# Antibody Fv mutations against a PqqD family protein

This site on a PqqD family protein from Megasphaera massiliensis posed a problem of mixed chemistry. Its helices offered leucine, methionine and alanine side chains interspersed with arginine, lysine and glutamate, and the adjoining loops carried amides and more acids. A binder had to cover the nonpolar surface without burying charges that had no partner.

Target sequence: MEYKVVYDWIKDKKPLNKALKSKDNQDLLIVCSSSLDIYYFNTTAALILKAANGKNTVDEIKKMFLMRFEVDESQLETDLVDTIRDLQWKNLIVLEA

Starting antibody Fv: VH: QVQLVQSGAELKKPGASVKLSCKASGYTSTDYIISWVKQATGQGLEWIGEIFPQFDVTYYNEKFKGRATLTADKSTSTAYMELRSLRSEDSAVYFCARGNNRGALDIWGTGTTVTVSS VL: DIQMTQSPSSLSASVGDRVTITCKASDHIYKSLAWYQQKPGQAPRLLISGASTLQTGVPSRFSGSGTGKDYTLTISSLQPEDFATYYCQQLYKWPLTFGGGTKVEIK

The predicted pose of the binder on its target:
Amino acid sequence: MEYKVVYDWIKDKKPLNKALKSKDNQDLLIVCSSSLDIYYFNTTAALILKAANGKNTVDEIKKMFLMRFEVDESQLETDLVDTIRDLQWKNLIVLEA
Amino acid sequence: QVQLVQSGAELKKPGASVKLSCKASGYTSTDYIISWVKQATGQGLEWIGEIFPQFDVTYYNEKFKGRATLTADKSTSTAYMELRSLRSEDSAVYFCARGNNRGALDIWGTGTTVTVSS
Amino acid sequence: DIQMTQSPSSLSASVGDRVTITCKASDHIYKSLAWYQQKPGQAPRLLISGASTLQTGVPSRFSGSGTGKDYTLTISSLQPEDFATYYCQQLYKWPLTFGGGTKVEIK
Repeated sequence: MEYKVVYDWIKDKKPLNKALKSKDNQDLLIVCSSSLDIYYFNTTAALILKAANGKNTVDEIKKMFLMRFEVDESQLETDLVDTIRDLQWKNLIVLEA
Repeated sequence: QVQLVQSGAELKKPGASVKLSCKASGYTSTDYIISWVKQATGQGLEWIGEIFPQFDVTYYNEKFKGRATLTADKSTSTAYMELRSLRSEDSAVYFCARGNNRGALDIWGTGTTVTVSS
Repeated sequence: DIQMTQSPSSLSASVGDRVTITCKASDHIYKSLAWYQQKPGQAPRLLISGASTLQTGVPSRFSGSGTGKDYTLTISSLQPEDFATYYCQQLYKWPLTFGGGTKVEIK
């Protein structure tokens, strides 16, 4: 399935952070999942988790990144799809309507 | 004209709180980041944090996390910074500034002087 | 946190001199860097964003360059109004740290 098709499907969903606890430590975000697994995230995933408040759509999170970083929009959409899939797999976010 | 108008000087005692305001005019305030920067007398610039008013998302310098709270009121185009449990080392000029699409601070307020003394 | 080491901390120069100020980041910042000018009693003024892009209204004697960890602000011919303190800021990773500043004074 092409990244554009996947992005269009999720762009109006509202990510909600399901982590039990998180803490910034130097350049990493340390996150505890509901299954008590510990994960370490770099800048991109940390930004998504901090913006995943159940009120912002994926497309709004993209706009937030574009306001802050000079990046290619198509590449950003690809990166968002990949990161959101990883966070879903780890039970750290859900996508709500 | 594009500008950020900051609230007036504050004199506080240790342990008190202060809430500073930063009103945007001349542009669509929800399209831009607002950052807060501290400058103590004779010192350099220290980044406190930033807010995305459209999305109610904030990022803080760890030094200020737990004591600083950034908020924004979209209906009045006003950003706020509250600093709690004030100490003498919090005496400084506090600037608000608008970030462009590279995060660079292209419009600055004139600053609010906060003096903390017993 | 990415540390920004700015040098020199101060310098003395004459009108017409070429002035060079450097910032070194403790990690790669991929040209995500701004330069500011601040005069006493005033707010900072943005000069350059993206390491090399001149802000509208800033004189062309100001230029920025650099890549990786090493960045430079150059004033090609110093003018009387350029005596100020200059700061860099990295914008790559939170917290968005400033350099310690470079005070440019009259010789």

All structures and binding effects here were computed rather than measured, and could be mistaken. Heavy-chain residues carry the prefix H:, light-chain residues carry L:, and target residues have no prefix. Numbering runs sequentially along each chain and follows no antibody scheme.

In the starting model, CDR-H2 lay across the helices around M64, while H:E50 formed a salt bridge with R68 and H:R102 formed another with E70. CDR-L3 reached D27, L47, R68 and F69. A script chose the mutations, and each variant was built on and compared with the best design so far.

## L:L91I

The L:L91I variant was predicted to bring no gain and no loss, and was not kept. In CDR-L3, the backbone of L:L91 had hydrogen-bonded to R68, whereas the isoleucine made no steady contact. L:D1 also came near the like-charged D27. The hydrogen bond appeared dispensable, perhaps because R68 had other partners.

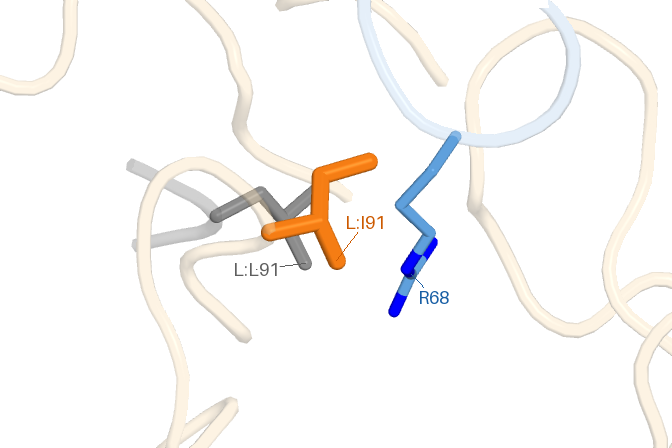
L:L91I beside R68, with the old side chain in gray, the new one in orange and target residues in blue. Dashes in these pictures mark polar contacts in a single prediction; only those that persist from model to model count as bonds in the text.

## H:V57T

With H:V57T, predicted binding weakened. The CDR-H2 valine had rested against A51 and M64. Threonine kept M64 and hydrogen-bonded to N56 but gave up A51, while nearby H:F55 lost its contacts with N56 and M67. Replacing a methyl with a hydroxyl probably suited this nonpolar patch poorly, and the new bond may simply have displaced an existing one.

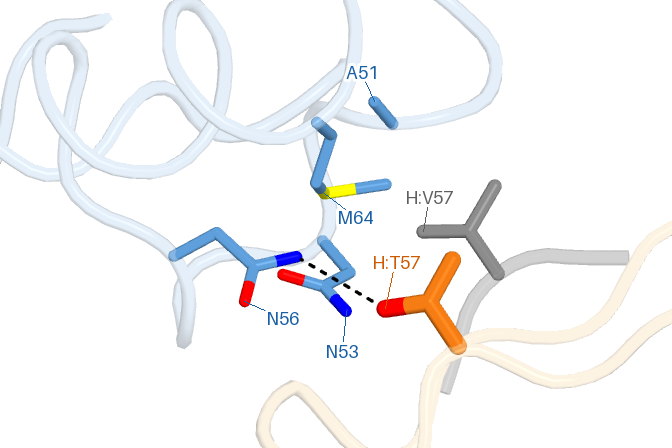
H:V57T with A51, N53, N56 and M64.

## H:F52S

For binding to the target, H:F52S was predicted to be strongly detrimental. The CDR-H2 phenylalanine had lain against M64 and R68, and with serine the complex could not be modelled reliably. An aromatic ring can cover both a methionine and the long arm of an arginine, so a small polar replacement plausibly left a gap in the interface.

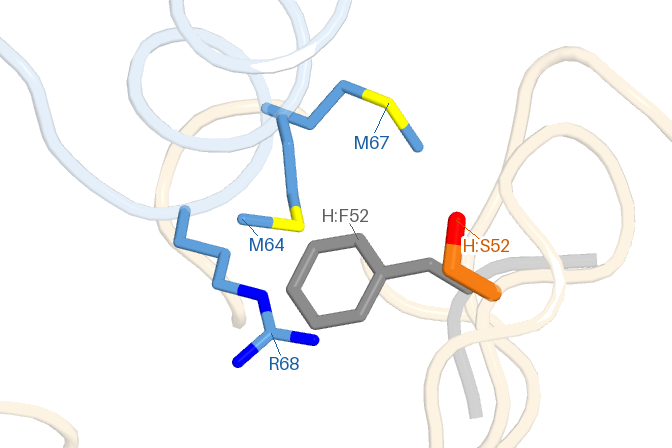
H:F52S with M64, M67 and R68.

## H:F52L

In our computational screen, H:F52L was predicted to weaken binding. Leucine retained the contact with M64 but not with R68, which also lost its packing against H:I33 and L:L96 and its hydrogen bond to L:L91. The penalty was milder than with serine, suggesting that nonpolar bulk did part of the job and the flat ring helped hold R68 in place.

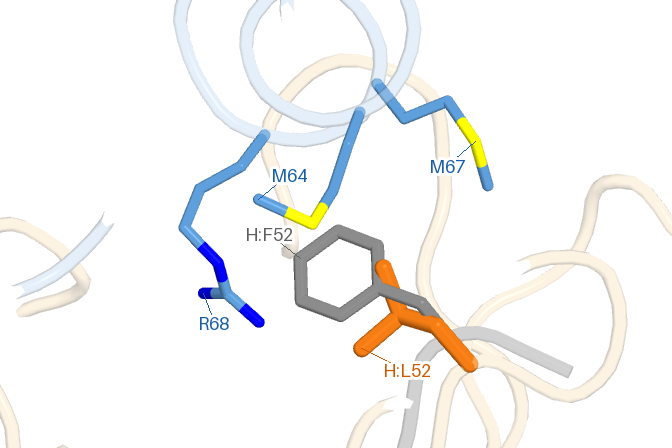
H:F52L with M64, M67 and R68.

## H:D31R

The H:D31R variant came out level in predicted binding and was set aside. Aspartate and arginine alike only grazed M67 from CDR-H1, which probably explains why reversing the charge mattered so little. New contacts elsewhere, including a salt bridge from H:D56 to K55, brought no net benefit.

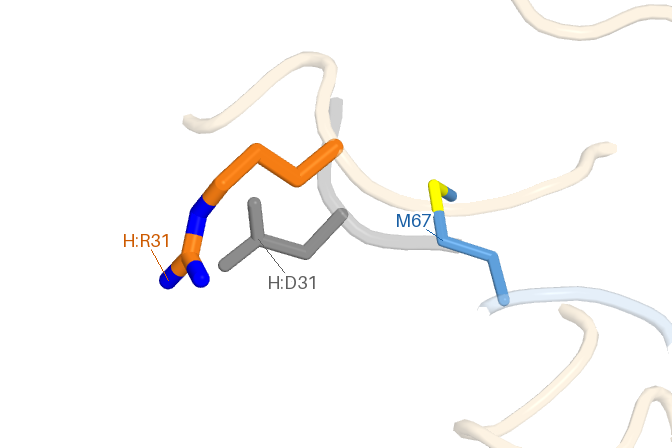
H:D31R near M67.

## H:F52M, H:F55S and H:G103A

With H:F52M, H:F55S and H:G103A together, predicted binding weakened sharply, and no dependable model of the complex emerged. H:F52 had covered M64 and R68. H:F55, also in CDR-H2, had spread over N56, E60, K63, M64 and M67, while H:G103 in CDR-H3 had only brushed R68. Removing both rings from around M64 was a likely cause, although the individual effects could not be separated.

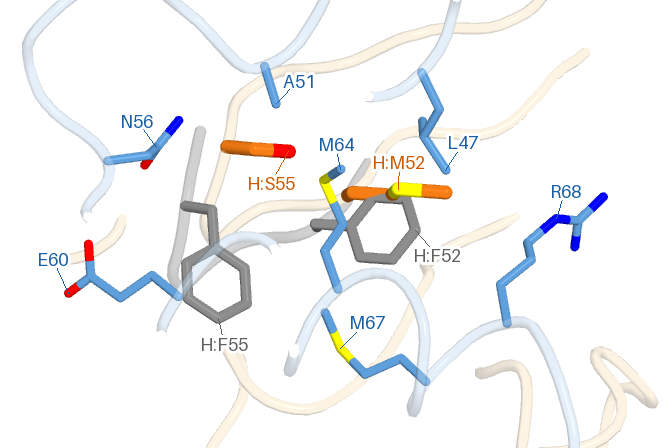
H:F55S and H:F52M with target residues including N56, E60, M64, M67 and R68.

## H:Y32T, H:N101R and L:Y92K

For predicted binding, the combination of H:Y32T, H:N101R and L:Y92K was neutral, and it was not carried forward. Before and after, H:32 in CDR-H1 skimmed M67 and L:92 in CDR-L3 skimmed F69. The faint CDR-H3 contacts of H:N101 along L66 to E70 shrank to M67 alone, and L:L91 lost its hydrogen bond to R68. The added positive charges found no acidic partners, consistent with positions at the rim of the site.

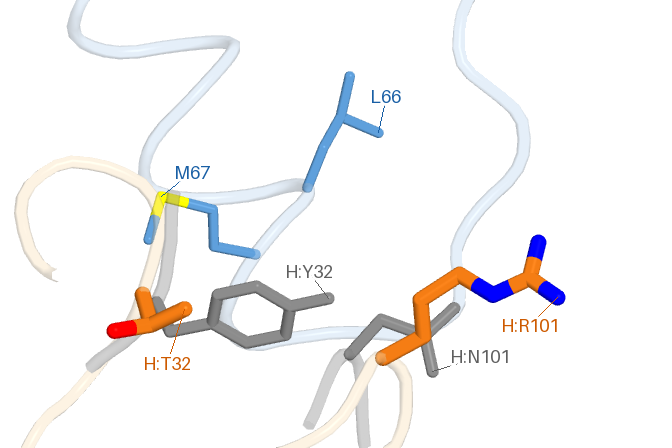
H:N101R and H:Y32T with L66 and M67.

## H:F55H, H:V57W and L:W94H

In our computational screen, H:F55H, H:V57W and L:W94H together were predicted to weaken binding severely, leaving the binder's placement uncertain. H:F55 and H:V57 had both packed against M64, and L:W94 in CDR-L3 had covered L47 and F69. The histidines offered smaller, more polar rings, and tryptophan may have crowded the valine's space beside A51. Any of the three could have contributed.

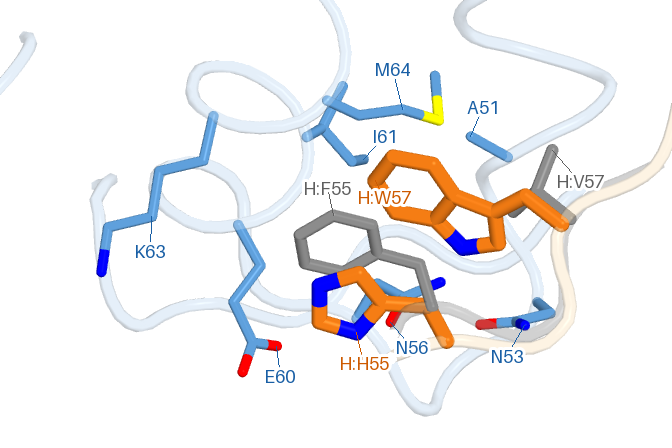
H:F55H and H:V57W, with the variant laid onto the earlier design's pose, near A51, N56, E60, K63 and M64.

## H:D56Y

The H:D56Y variant showed neither gain nor loss in the predictions and was left behind. The CDR-H2 aspartate had only just reached N53. Tyrosine hydrogen-bonded to N53 through its backbone and leaned on K55. These contacts lay beyond the main nonpolar patch, where exposure to water may have limited their value.

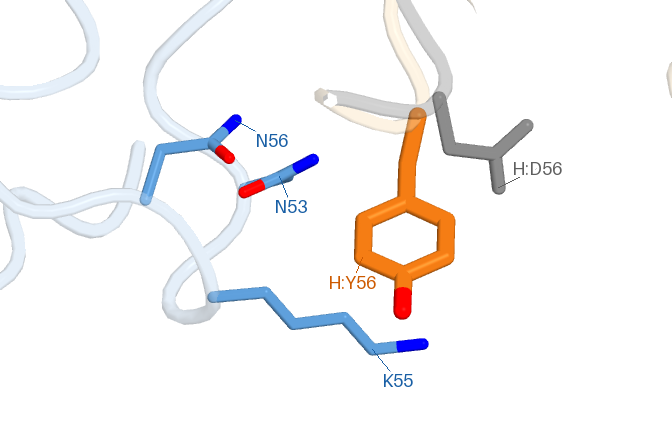
H:D56Y with N53, K55 and N56.

## H:N101M

With H:N101M, predicted binding held steady, so asparagine stayed. Methionine lightly touched L66, M67 and R68, part of the stretch that asparagine had brushed. H:D56 gained a backbone hydrogen bond to N53 and H:Y59 reached M64, while L:L91 lost its bond to R68. The more hydrophobic side chain apparently found no pocket to fill.

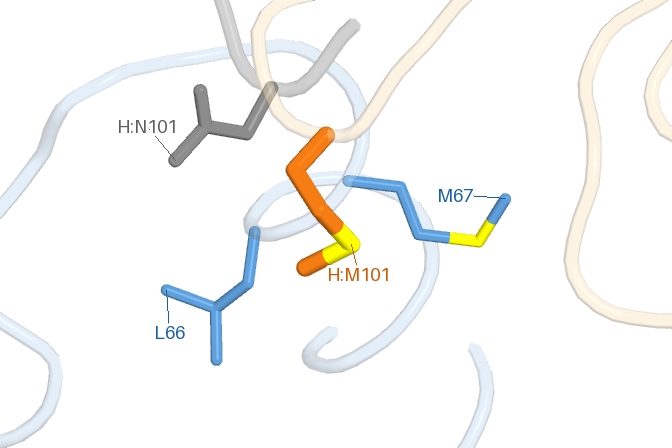
H:N101M with L66 and M67.

## H:F55N

For binding to the target, H:F55N was computed to be highly detrimental, and no trustworthy pose was obtained. Phenylalanine had covered M64, M67 and the neighboring N56, E60 and K63, with a backbone hydrogen bond to N56. Asparagine could in principle make that bond too, so the missing nonpolar surface was the likelier cause. This fitted the poor results of the combinations carrying serine or histidine here.

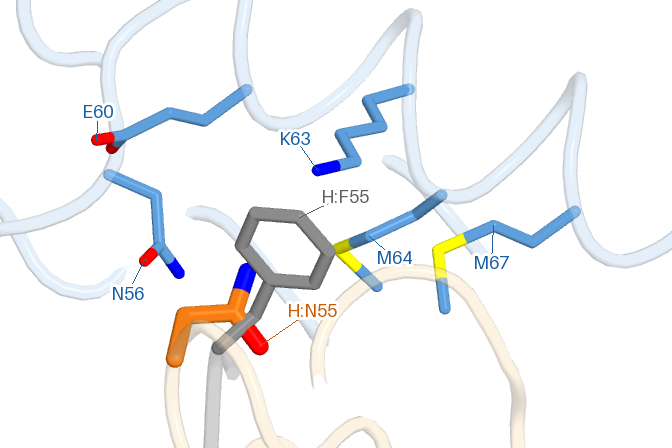
H:F55N with N56, E60, K63, M64 and M67.

## L:L96A

In our computational screen, L:L96A was predicted to strengthen binding, and the variant became the best design so far. The CDR-L3 leucine had pressed against R68, which alanine scarcely reached. H:E50 now packed against R68, and H:G103 formed a backbone-to-backbone hydrogen bond with it, although H:I33 lost contact with M67 and R68. The smaller side chain may have let the arginine settle closer to its polar partners.

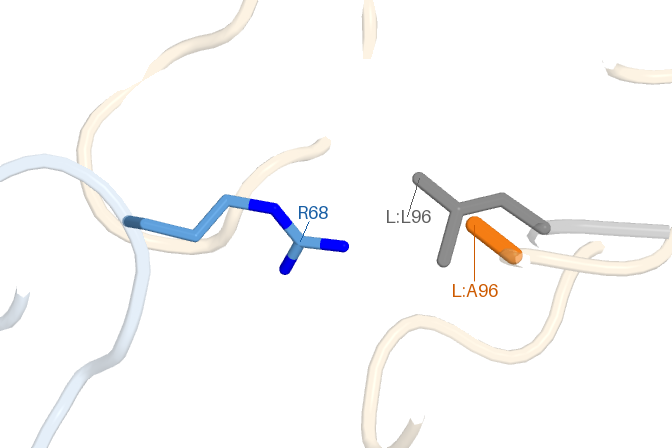
L:L96A beside R68.

## H:Y59V, L:T53K and L:P95S

The variant with H:Y59V, L:T53K and L:P95S was a keeper, predicted to bind better than L:L96A alone, and all three mutations were carried forward. In CDR-H2, H:Y59 had packed against L47 and K50 and hydrogen-bonded to the L47 backbone, whereas valine only grazed L47. L:53 in CDR-L2 made no steady contact as either residue. In CDR-L3, L:P95 had made none either, but serine hydrogen-bonded to D27 through both backbone and side chain.

Elsewhere, H:I33 regained M67 and R68 and H:V57 reached K50, while packing was lost between H:E50 and R68 and between L:W94 and F69. Serine supplies an amide hydrogen and a hydroxyl that proline lacks, both suited to an aspartate. That was a plausible source of the gain, but no variant isolated it.

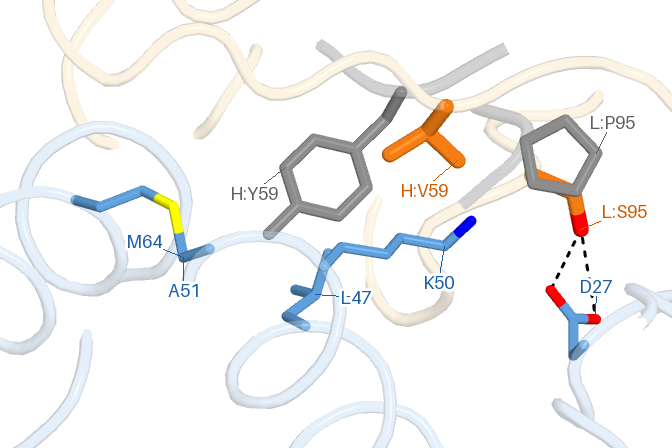
H:Y59V and L:P95S with D27, L47, K50, A51 and M64.

## H:I33L

With H:I33L, predicted binding improved, giving a new best design so far. The CDR-H1 isoleucine had packed against M67 and R68. Leucine kept only R68, and L:W94 lost a hydrogen bond to D27. These losses did not explain the gain, though branching farther from the backbone may have given a better fit against the arginine.

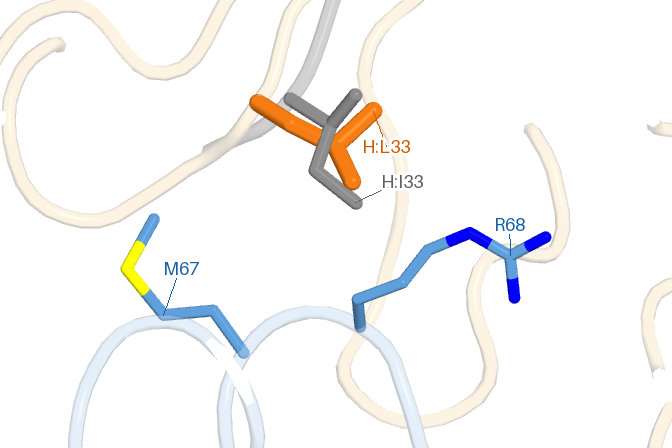
H:I33L with M67 and R68.

## H:Y32I

For binding to the target, H:Y32I was predicted to be neutral, and tyrosine was retained. Both residues made only glancing contact with M67. H:R102 gained a backbone hydrogen bond with M67 as H:G103 lost its bond with R68, among other shifts that seemed to cancel. As with the earlier threonine, the ring at this rim position appeared unnecessary.

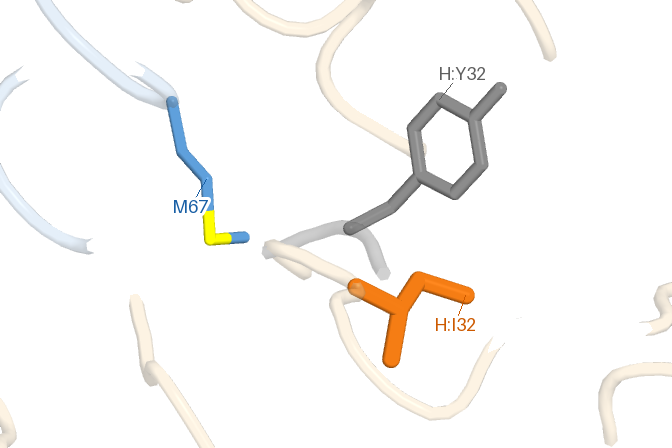
H:Y32I near M67.

## L:Y92L

In our computational screen, L:Y92L was predicted to weaken binding. Tyrosine and leucine each barely reached F69, but L:W94 lost its packing against L28, suggesting an indirect effect on CDR-L3. Lysine had been tolerated here in an earlier combination on a different background, so a strict need for tyrosine was not established.

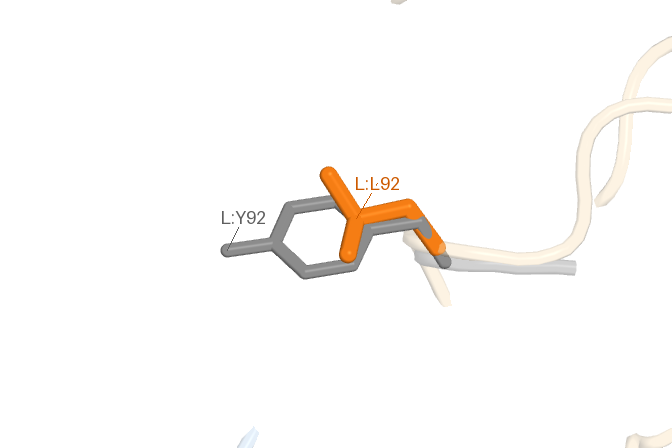
L:Y92L, with no target residue close enough to be drawn.

## H:Y32I, H:N101R and H:D106I

The variant with H:Y32I, H:N101R and H:D106I was one to drop, predicted to bind worse. H:32 still skimmed M67, H:101 still brushed L66 to F69, and H:106 in CDR-H3 had no steady contact before or after. R68 lost its packing with H:L33 and its hydrogen bond with H:G103, while L:W94 traded L28 for a hydrogen bond to D27. The first two mutations had each appeared in neutral variants, so H:D106I may have disturbed the base of the loop, though a combined effect was also possible.

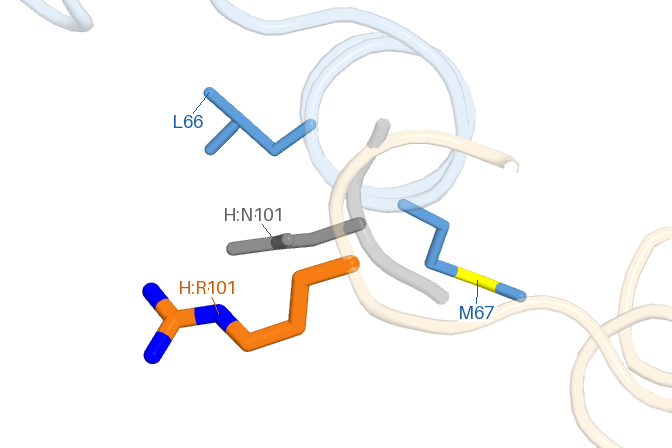
H:N101R with L66 and M67.

## The resulting design

The best design overall carried H:I33L, H:Y59V, L:T53K, L:P95S and L:L96A. It was predicted to bind far better than the starting Fv, with a confidently modelled interface.

Final sequence: VH: QVQLVQSGAELKKPGASVKLSCKASGYTSTDYLISWVKQATGQGLEWIGEIFPQFDVTVYNEKFKGRATLTADKSTSTAYMELRSLRSEDSAVYFCARGNNRGALDIWGTGTTVTVSS VL: DIQMTQSPSSLSASVGDRVTITCKASDHIYKSLAWYQQKPGQAPRLLISGASKLQTGVPSRFSGSGTGKDYTLTISSLQPEDFATYYCQQLYKWSATFGGGTKVEIK

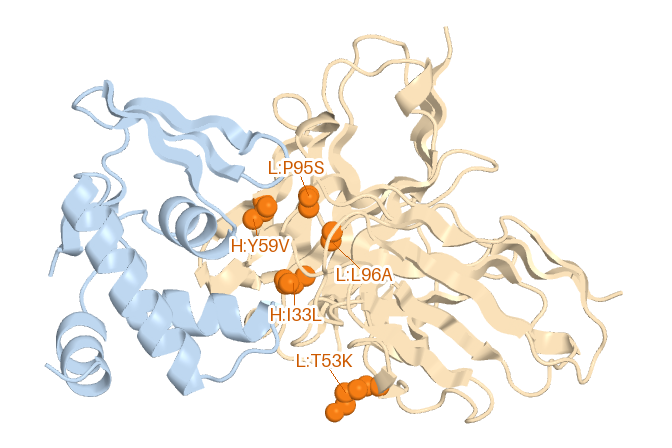
The whole final complex, with the target in pale blue, the binder in pale orange and side chains that differ from the start as orange spheres.

## What the target wants from a binder

The predictions favored phenylalanines at H:52 and H:55 over M64 and M67, with a small nonpolar valine at H:57 against A51 and M64. Around R68, they favored the H:F52 ring, leucine at H:33 and the space left by alanine at L:96. The best model also held R68 through the H:E50 salt bridge and backbone hydrogen bonds from H:G103, L:L91 and L:K93.

Farther out, that model placed L:W94 over L28, T43, A46 and L47 and paired D27 with the hydrogen-bond donors of L:S95. It also matched E70 with H:R102 and D24 with H:K65. None of these was tested on its own.

The predictions argued against smaller or polar replacements for the two phenylalanines, a hydroxyl at H:57 and leucine at L:92, and called for caution at H:D106. Changes at H:31, H:32, H:56 and H:101 offered no computed gain, even when they added contacts. What the models favored was aromatic cover for the methionines and a well-fitted, uncrowded seat for R68.